# Tuning a minibinder against an NTF2 family protein

A phenylalanine lies on one strand of the target, a nuclear transport factor 2 family protein from Mycobacteriales, offering its ring to the two helices of a 65-residue minibinder. Around it run greasy side chains, with charged ones toward the edges.

Target sequence: MTSAPNKGIEAEKAEDVLALFERWHDAHEASDYEGLAGVLAEDVEIHSMFKPEPVAGRPAALEHFRGTVSRFTDFGMPLLSAPAASDAGIAFAEVVFTGTFTGELTWRGILHRGRRQAFEVPGVIVLHTAGNMVTSVKTLFDRDDWLGQIGVDCSVN

Starting binder: SSFLASLAELFAQMIRIFLKMMANSGDDEGLQRRLRAVLRRMIRIFLRNLRRDDDDDDDDDASLA

Structure prediction before any mutation:
Amino acid sequence: MTSAPNKGIEAEKAEDVLALFERWHDAHEASDYEGLAGVLAEDVEIHSMFKPEPVAGRPAALEHFRGTVSRFTDFGMPLLSAPAASDAGIAFAEVVFTGTFTGELTWRGILHRGRRQAFEVPGVIVLHTAGNMVTSVKTLFDRDDWLGQIGVDCSVN
Amino acid sequence: SSFLASLAELFAQMIRIFLKMMANSGDDEGLQRRLRAVLRRMIRIFLRNLRRDDDDDDDDDASLA
């Protein structure tokens, strides 16, 4: 006799999904490259509002992270509230993206060099998980708020 | 395709995710409250990003996480 219907696959239980979000987040906060590689699925996708195509695959996702830390020292995403997760393999959180622009960033064909502009921009992160691995990262934040804080020209609306 | 097209596609995906989670949340009032709060923030962020000039599809480095 089966003990009970078990609809939550162990990798899909909300507490396991939440724990995976926290491991992913801790790796980012610690700039832990090896830890990040350990939680990203081979076929992970990083989605952003700046490109129609996601960054696809673990090697490309890790290079994306290296790019971020090369542009922004002390990059972080402190939580605005406790993250939440569901049995559907989805975790989400409100964060503040933080850092200091010290590297180089190309925007609309123009290279911008950091002059230590600090930024704090509220945003939202949504993670998908499967098989105890992060399969998708989606982020949303106010573009012009961020660009303005780091001294990159933006359009007035 | 442009910034606004990419933004709209991502926002639509995130909205659909949150609406599905709301529909499947049952009687979990804590989860429902958090979903509504995050949905409200996503809508605010989307509206602030709306009406940006097109940046043409180039290889800009603008991205976080």

Every structure and binding outcome here comes from computation, with nothing measured. Each step changes the binder and compares it with the best design so far, the incumbent.

## Step 1: N49Y

Following N49Y, the binder is predicted to bind more weakly. On helix 2, N49 hydrogen-bonds to the target's backbone at F141 and R143. The variant has no reliable pose, but a tyrosine probably cannot reproduce that compact amide's geometry.

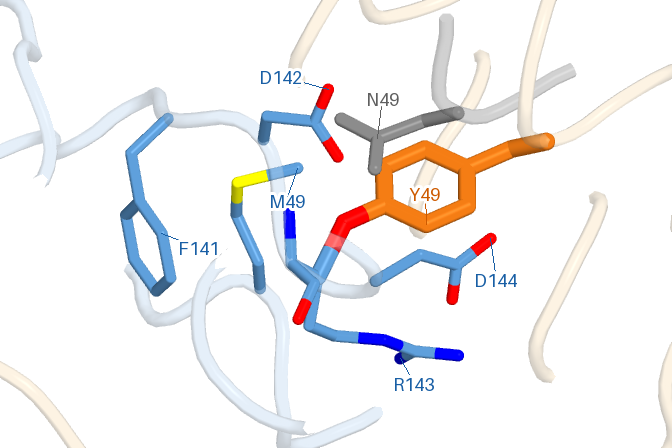
N49Y near the target's F141 and R143, with the old side chain gray, the new one orange and target residues blue. Throughout, dashed lines are the polar contacts of just the one model drawn; the text follows the consensus of the predictions, so the two can differ.

## Step 2: Q13R

Q13R yields a binder expected to grip less firmly than the incumbent. Q13, on helix 1, rests against the target's K138. Arginine may bring unwelcome positive charge to that lysine, though the model is too uncertain to show it.

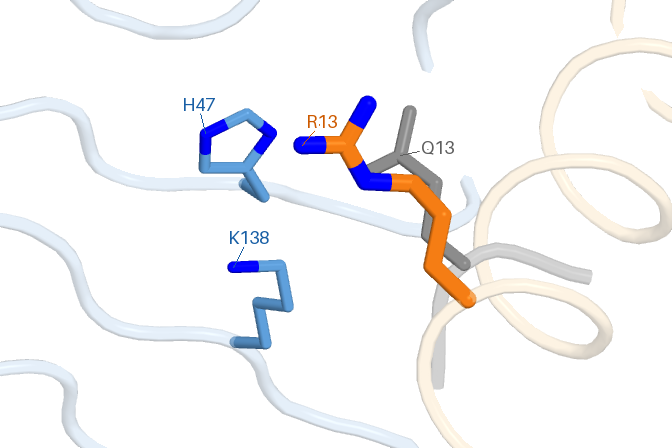
Q13R beside the target's H47 and K138.

## Step 3: L10V/D55Y

Looking at L10V/D55Y, the predicted verdict is unfavorable. L10 on helix 1 packs against the target's S48, M49 and K138, while D55 on helix 2 meets its R108. Shorter reach or lost charge could be responsible, and the variant's placement is unresolved.

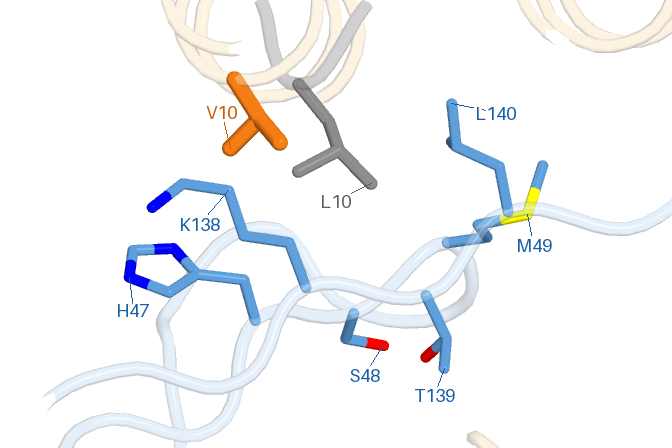
L10V among the target's S48, M49 and K138.

## Step 4: R51S/L64W

With R51S/L64W, predicted binding weakens. R51 has no lasting target contact, but L64, in the binder's tail, nestles among target aromatics including F72, F97 and W146. Tryptophan may crowd them, although no trustworthy pose emerges to check.

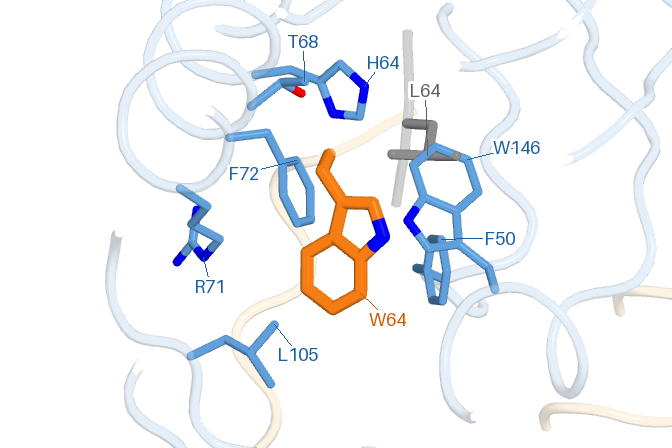
L64W near the target's F50, F72 and W146.

## Step 5: M21A/R51L

M21A/R51L yields a binder modelled to hold about as firmly as the incumbent. Alanine at 21 on helix 1 keeps the target's I90 but loses F92, while position 51 stays off the interface. The binder's L31 picks up the target's S86, perhaps compensating. Neither change is kept.

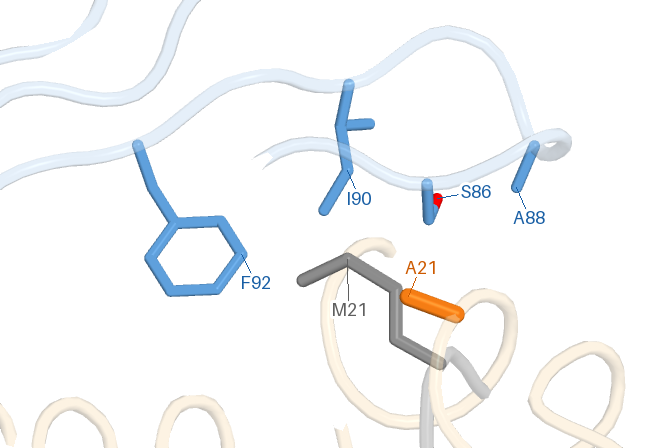
M21A beside the target's I90 and F92.

## Step 6: S6W/V38L

For S6W/V38L, the computed verdict is unfavorable. S6 on helix 1 touches the target's K51, and V38 on helix 2 fits against its F92, E94 and V124. Both replacements are larger, so crowding is plausible, but the complex cannot be modelled with confidence.

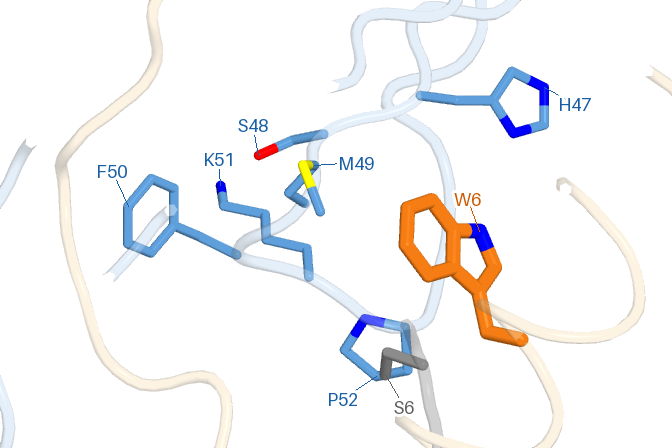
S6W near the target's K51 and P52.

## Step 7: A65S

Following A65S, predicted binding is about as strong as before. This terminal residue only grazes the target, near H28 and H64, as either alanine or serine. The hydroxyl seems to add little, and the incumbent stays.

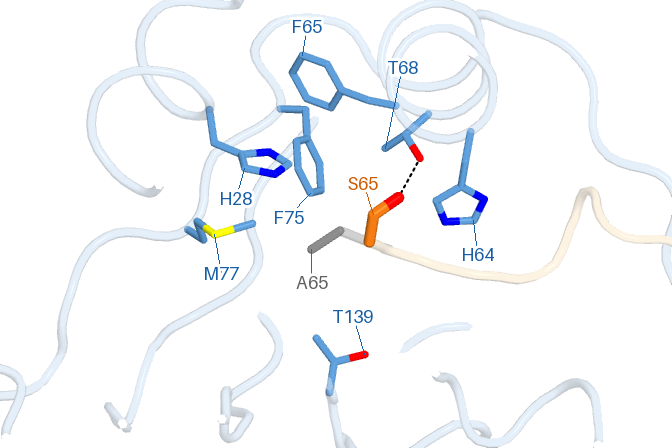
A65S near the target's H28, H64 and T68.

## Step 8: F3Y/L64A

F3Y/L64A gives a predicted grip much like the incumbent's, and is not kept. At the start of helix 1, tyrosine retains the target's R143 but loses M49 and F50. Alanine at 64 keeps only F97 and W146 from the target's aromatic cluster, hinting that filling it is not essential.

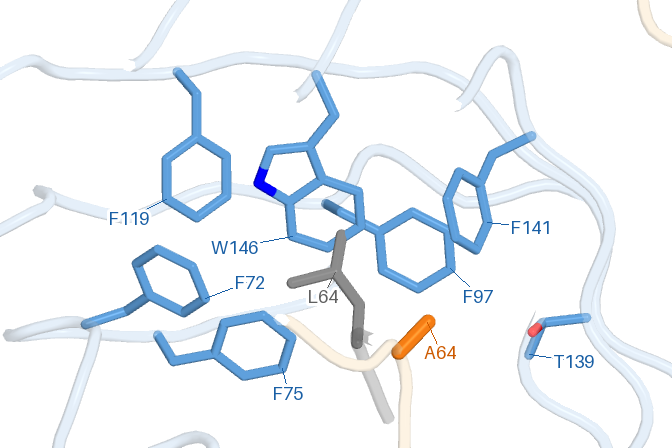
L64A among the target's F72, F97 and W146.

## Step 9: F18L

Looking at F18L, the predicted verdict is strongly favorable, making this the incumbent. Leucine on helix 1 touches the target's F92 and V126, just as phenylalanine does. Nearby, the binder's M14 gains V126 and its M21 gains A85 and S86, although its I17 loses V126 and its R52 loses a salt bridge to D142. The smaller side chain may let the helix seat better.

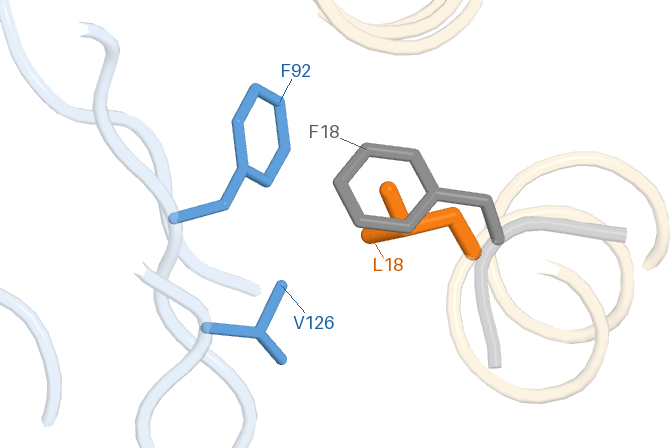
F18L against the target's F92 and V126.

## Step 10: S63P

After S63P, the binder is expected to bind far more weakly. Serine only brushes the target, whereas proline packs against its F50, F72 and W146. Yet the binder's F3, S6 and L7 lose their respective contacts with F50, K51 and M49. Proline's rigid backbone may reposition the tail at helix 1's expense.

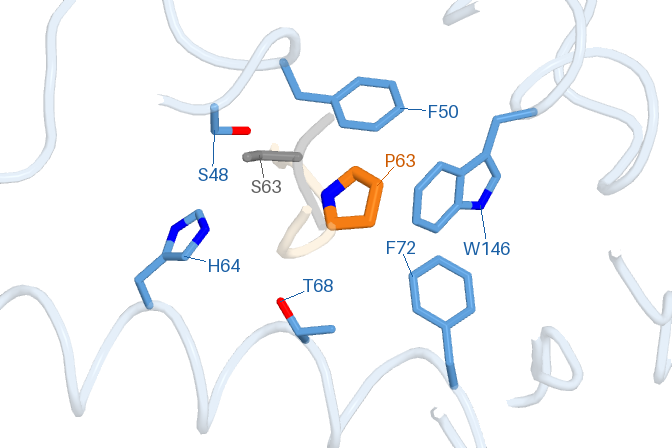
S63P near the target's F50, F72 and W146.

## Step 11: F3Y

F3Y, now alone, yields a binder predicted to grip less firmly. Tyrosine keeps the target's F50 and R143 but again loses M49, whose greasy surface may suit the unsubstituted ring better. The neutral result in step 8 came with another change and a different incumbent, so the cost may depend on context.

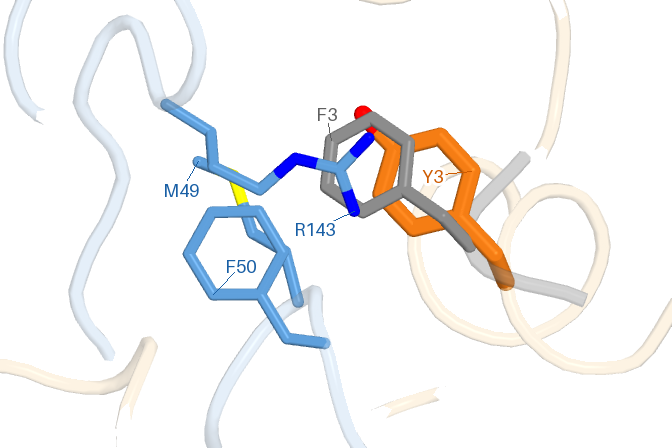
F3Y beside the target's M49, F50 and R143.

## Step 12: M42L/D58A

For M42L/D58A, the modelled verdict is strongly favorable, and both changes carry forward. Leucine on helix 2 keeps methionine's target partners, V124 and L140, while position 58 has no stable contact either way. The binder's L7 gains L140 and its I17 regains V126, though helix 1 loses contacts with F50 and K51. A less flexible side chain may improve packing, or shedding a negative charge may help. The effects cannot be separated.

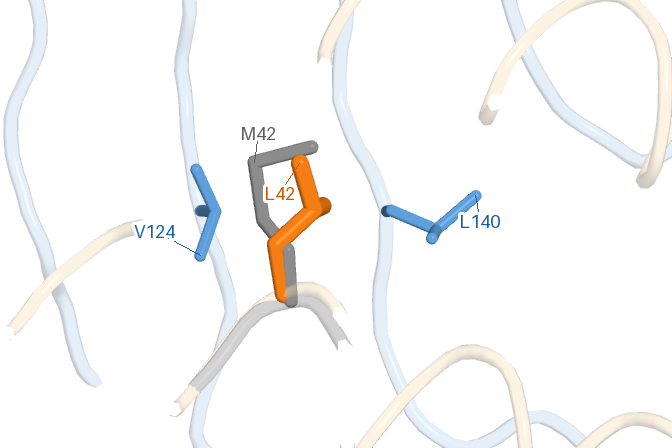
M42L against the target's V124 and L140.

## Step 13: D60Q/S63Y

Following D60Q/S63Y, computed binding is essentially unchanged. Position 60 loses a faint touch on the target's K51, while tyrosine at 63 packs against its K51 and H64 and hydrogen-bonds to R71 and the H64 backbone. These tail contacts bring no evident benefit, and the incumbent stands.

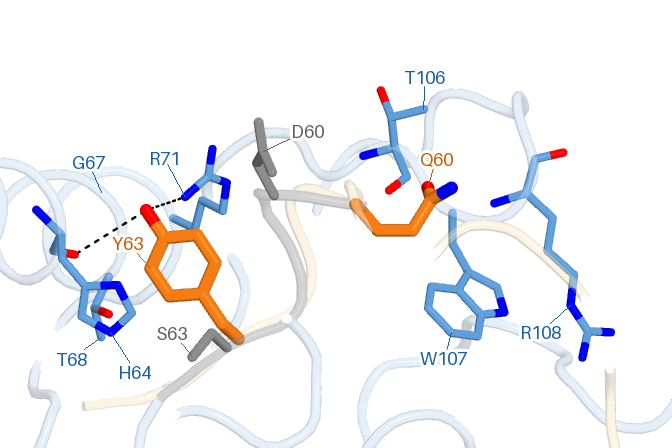
D60Q/S63Y near the target's H64, R71 and W107.

## Step 14: L31Q/L35Y

L31Q/L35Y yields a binder with a far looser predicted grip. Both leucines sit on helix 2 and press on the target's F92. A polar amide and a bulky phenol probably suit that ring poorly, but no dependable pose shows which matters more.

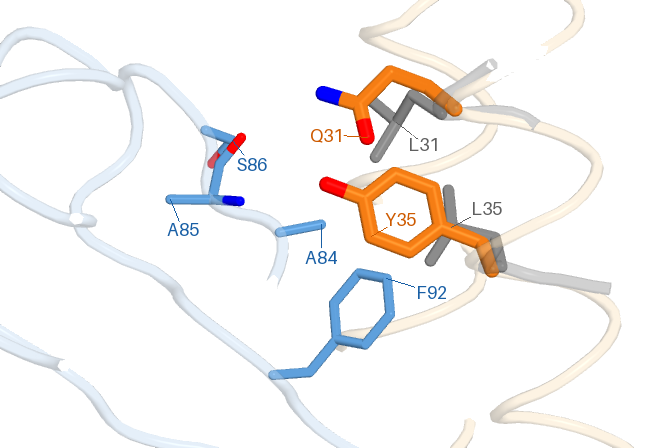
L31Q/L35Y near the target's S86 and F92, with the variant overlaid on the earlier design's pose.

## Step 15: F46K/R52Q

Looking at F46K/R52Q, the predicted verdict is unfavorable. On helix 2, lysine gives up F46's light touch on the target's L140, while glutamine adds a hydrogen bond to its D144 where R52 has no persistent contact. Helix 1 also trades partners, with L7 losing the target's L140. Charge beside the greasy core may be the problem.

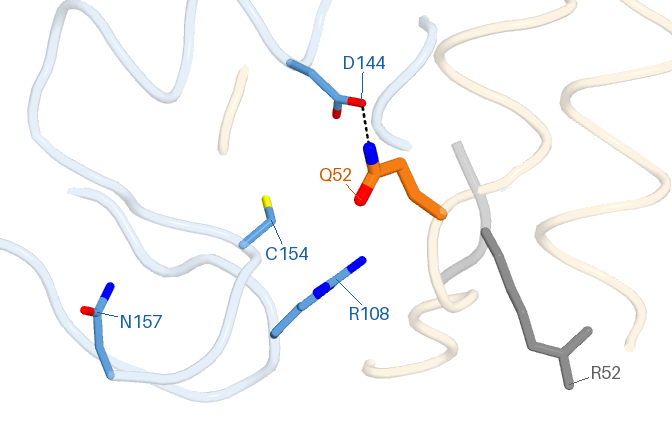
R52Q near the target's R108 and D144.

## Step 16: M14W/L64F

With M14W/L64F, predicted binding falls sharply. M14 on helix 1 lies against the target's V124, V126, K138, T139 and L140, where a rigid indole may not fit. L64 also grows within the target's aromatic cluster, and without a credible pose neither change can be singled out.

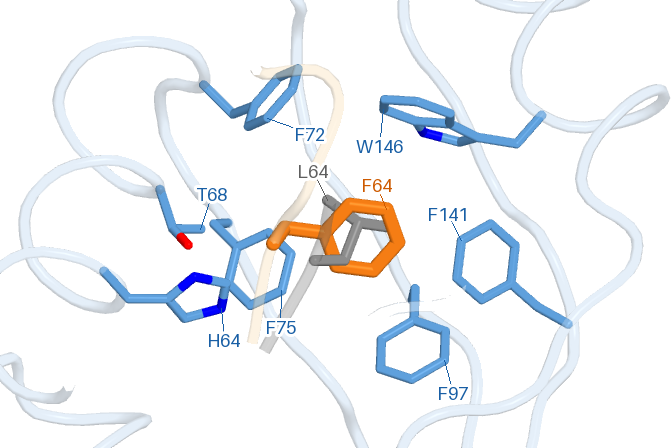
L64F among the target's F72, F97 and W146.

## Step 17: D60I/A62R

D60I/A62R yields a binder predicted to grip more firmly, and both changes are kept. D60 skims the target's K51 and A62 packs on its F50, W107 and W146, but neither replacement holds a contact. The binder's D61 also loses a backbone hydrogen bond to the target's T106. The contacts do not explain the gain, though a less acidic tail might contribute.

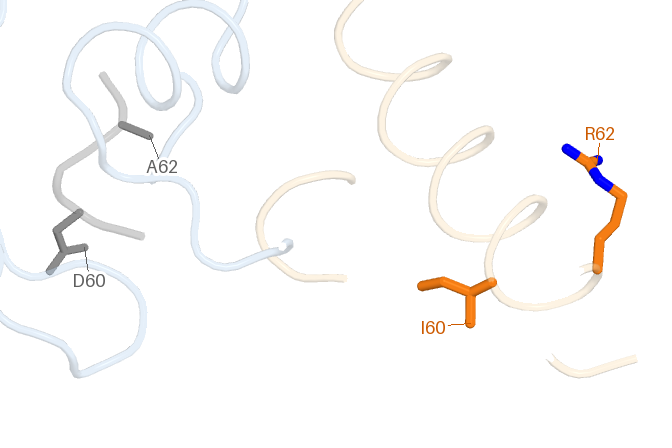
D60I/A62R, with the earlier binder superposed on the variant's pose and no target residue close enough to draw.

## The resulting design

The best design combines F18L/M42L/D58A/D60I/A62R. It is predicted to bind far more strongly than the start, through a confidently modelled interface.

Final binder: SSFLASLAELFAQMIRILLKMMANSGDDEGLQRRLRAVLRRLIRIFLRNLRRDDDDDADIDRSLA

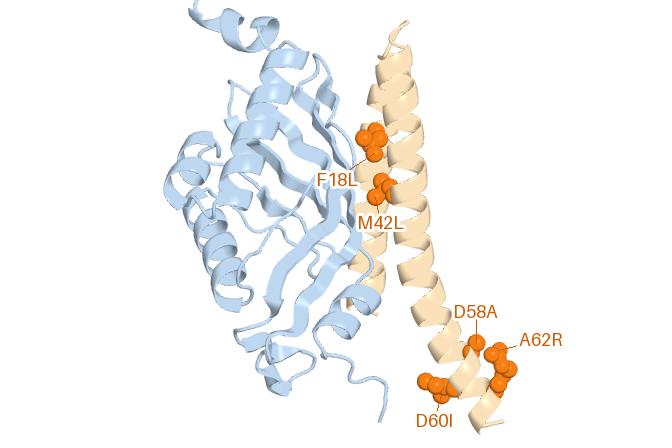
The whole complex, with the target pale blue, the binder pale orange and the changed side chains as orange spheres.

## What this target wants

The predictions favor medium-sized hydrophobic side chains over the target's F92, V124, V126 and L140. Binder residues L18, L31, L35 and V38 surround F92, while L10, M14, I17, L42 and I45 cover the neighboring strands. Leucine at 18 has the clearest support, and leucine at 42 shares its gain with D58A.

At the edges, the models favor phenylalanine at binder position 3 against the target's M49, glutamine over arginine at 13 beside its K138, and asparagine at 49 for backbone hydrogen bonds. The binder's R41 pairs with the target's E94, and its R48 and R52 pair with D142.

The predictions disfavor proline at 63 and, on the evidence of paired changes, added bulk or polarity in the core. Extra tail contacts bring no predicted gain here: the best design's modelled interface ends at binder residue 52.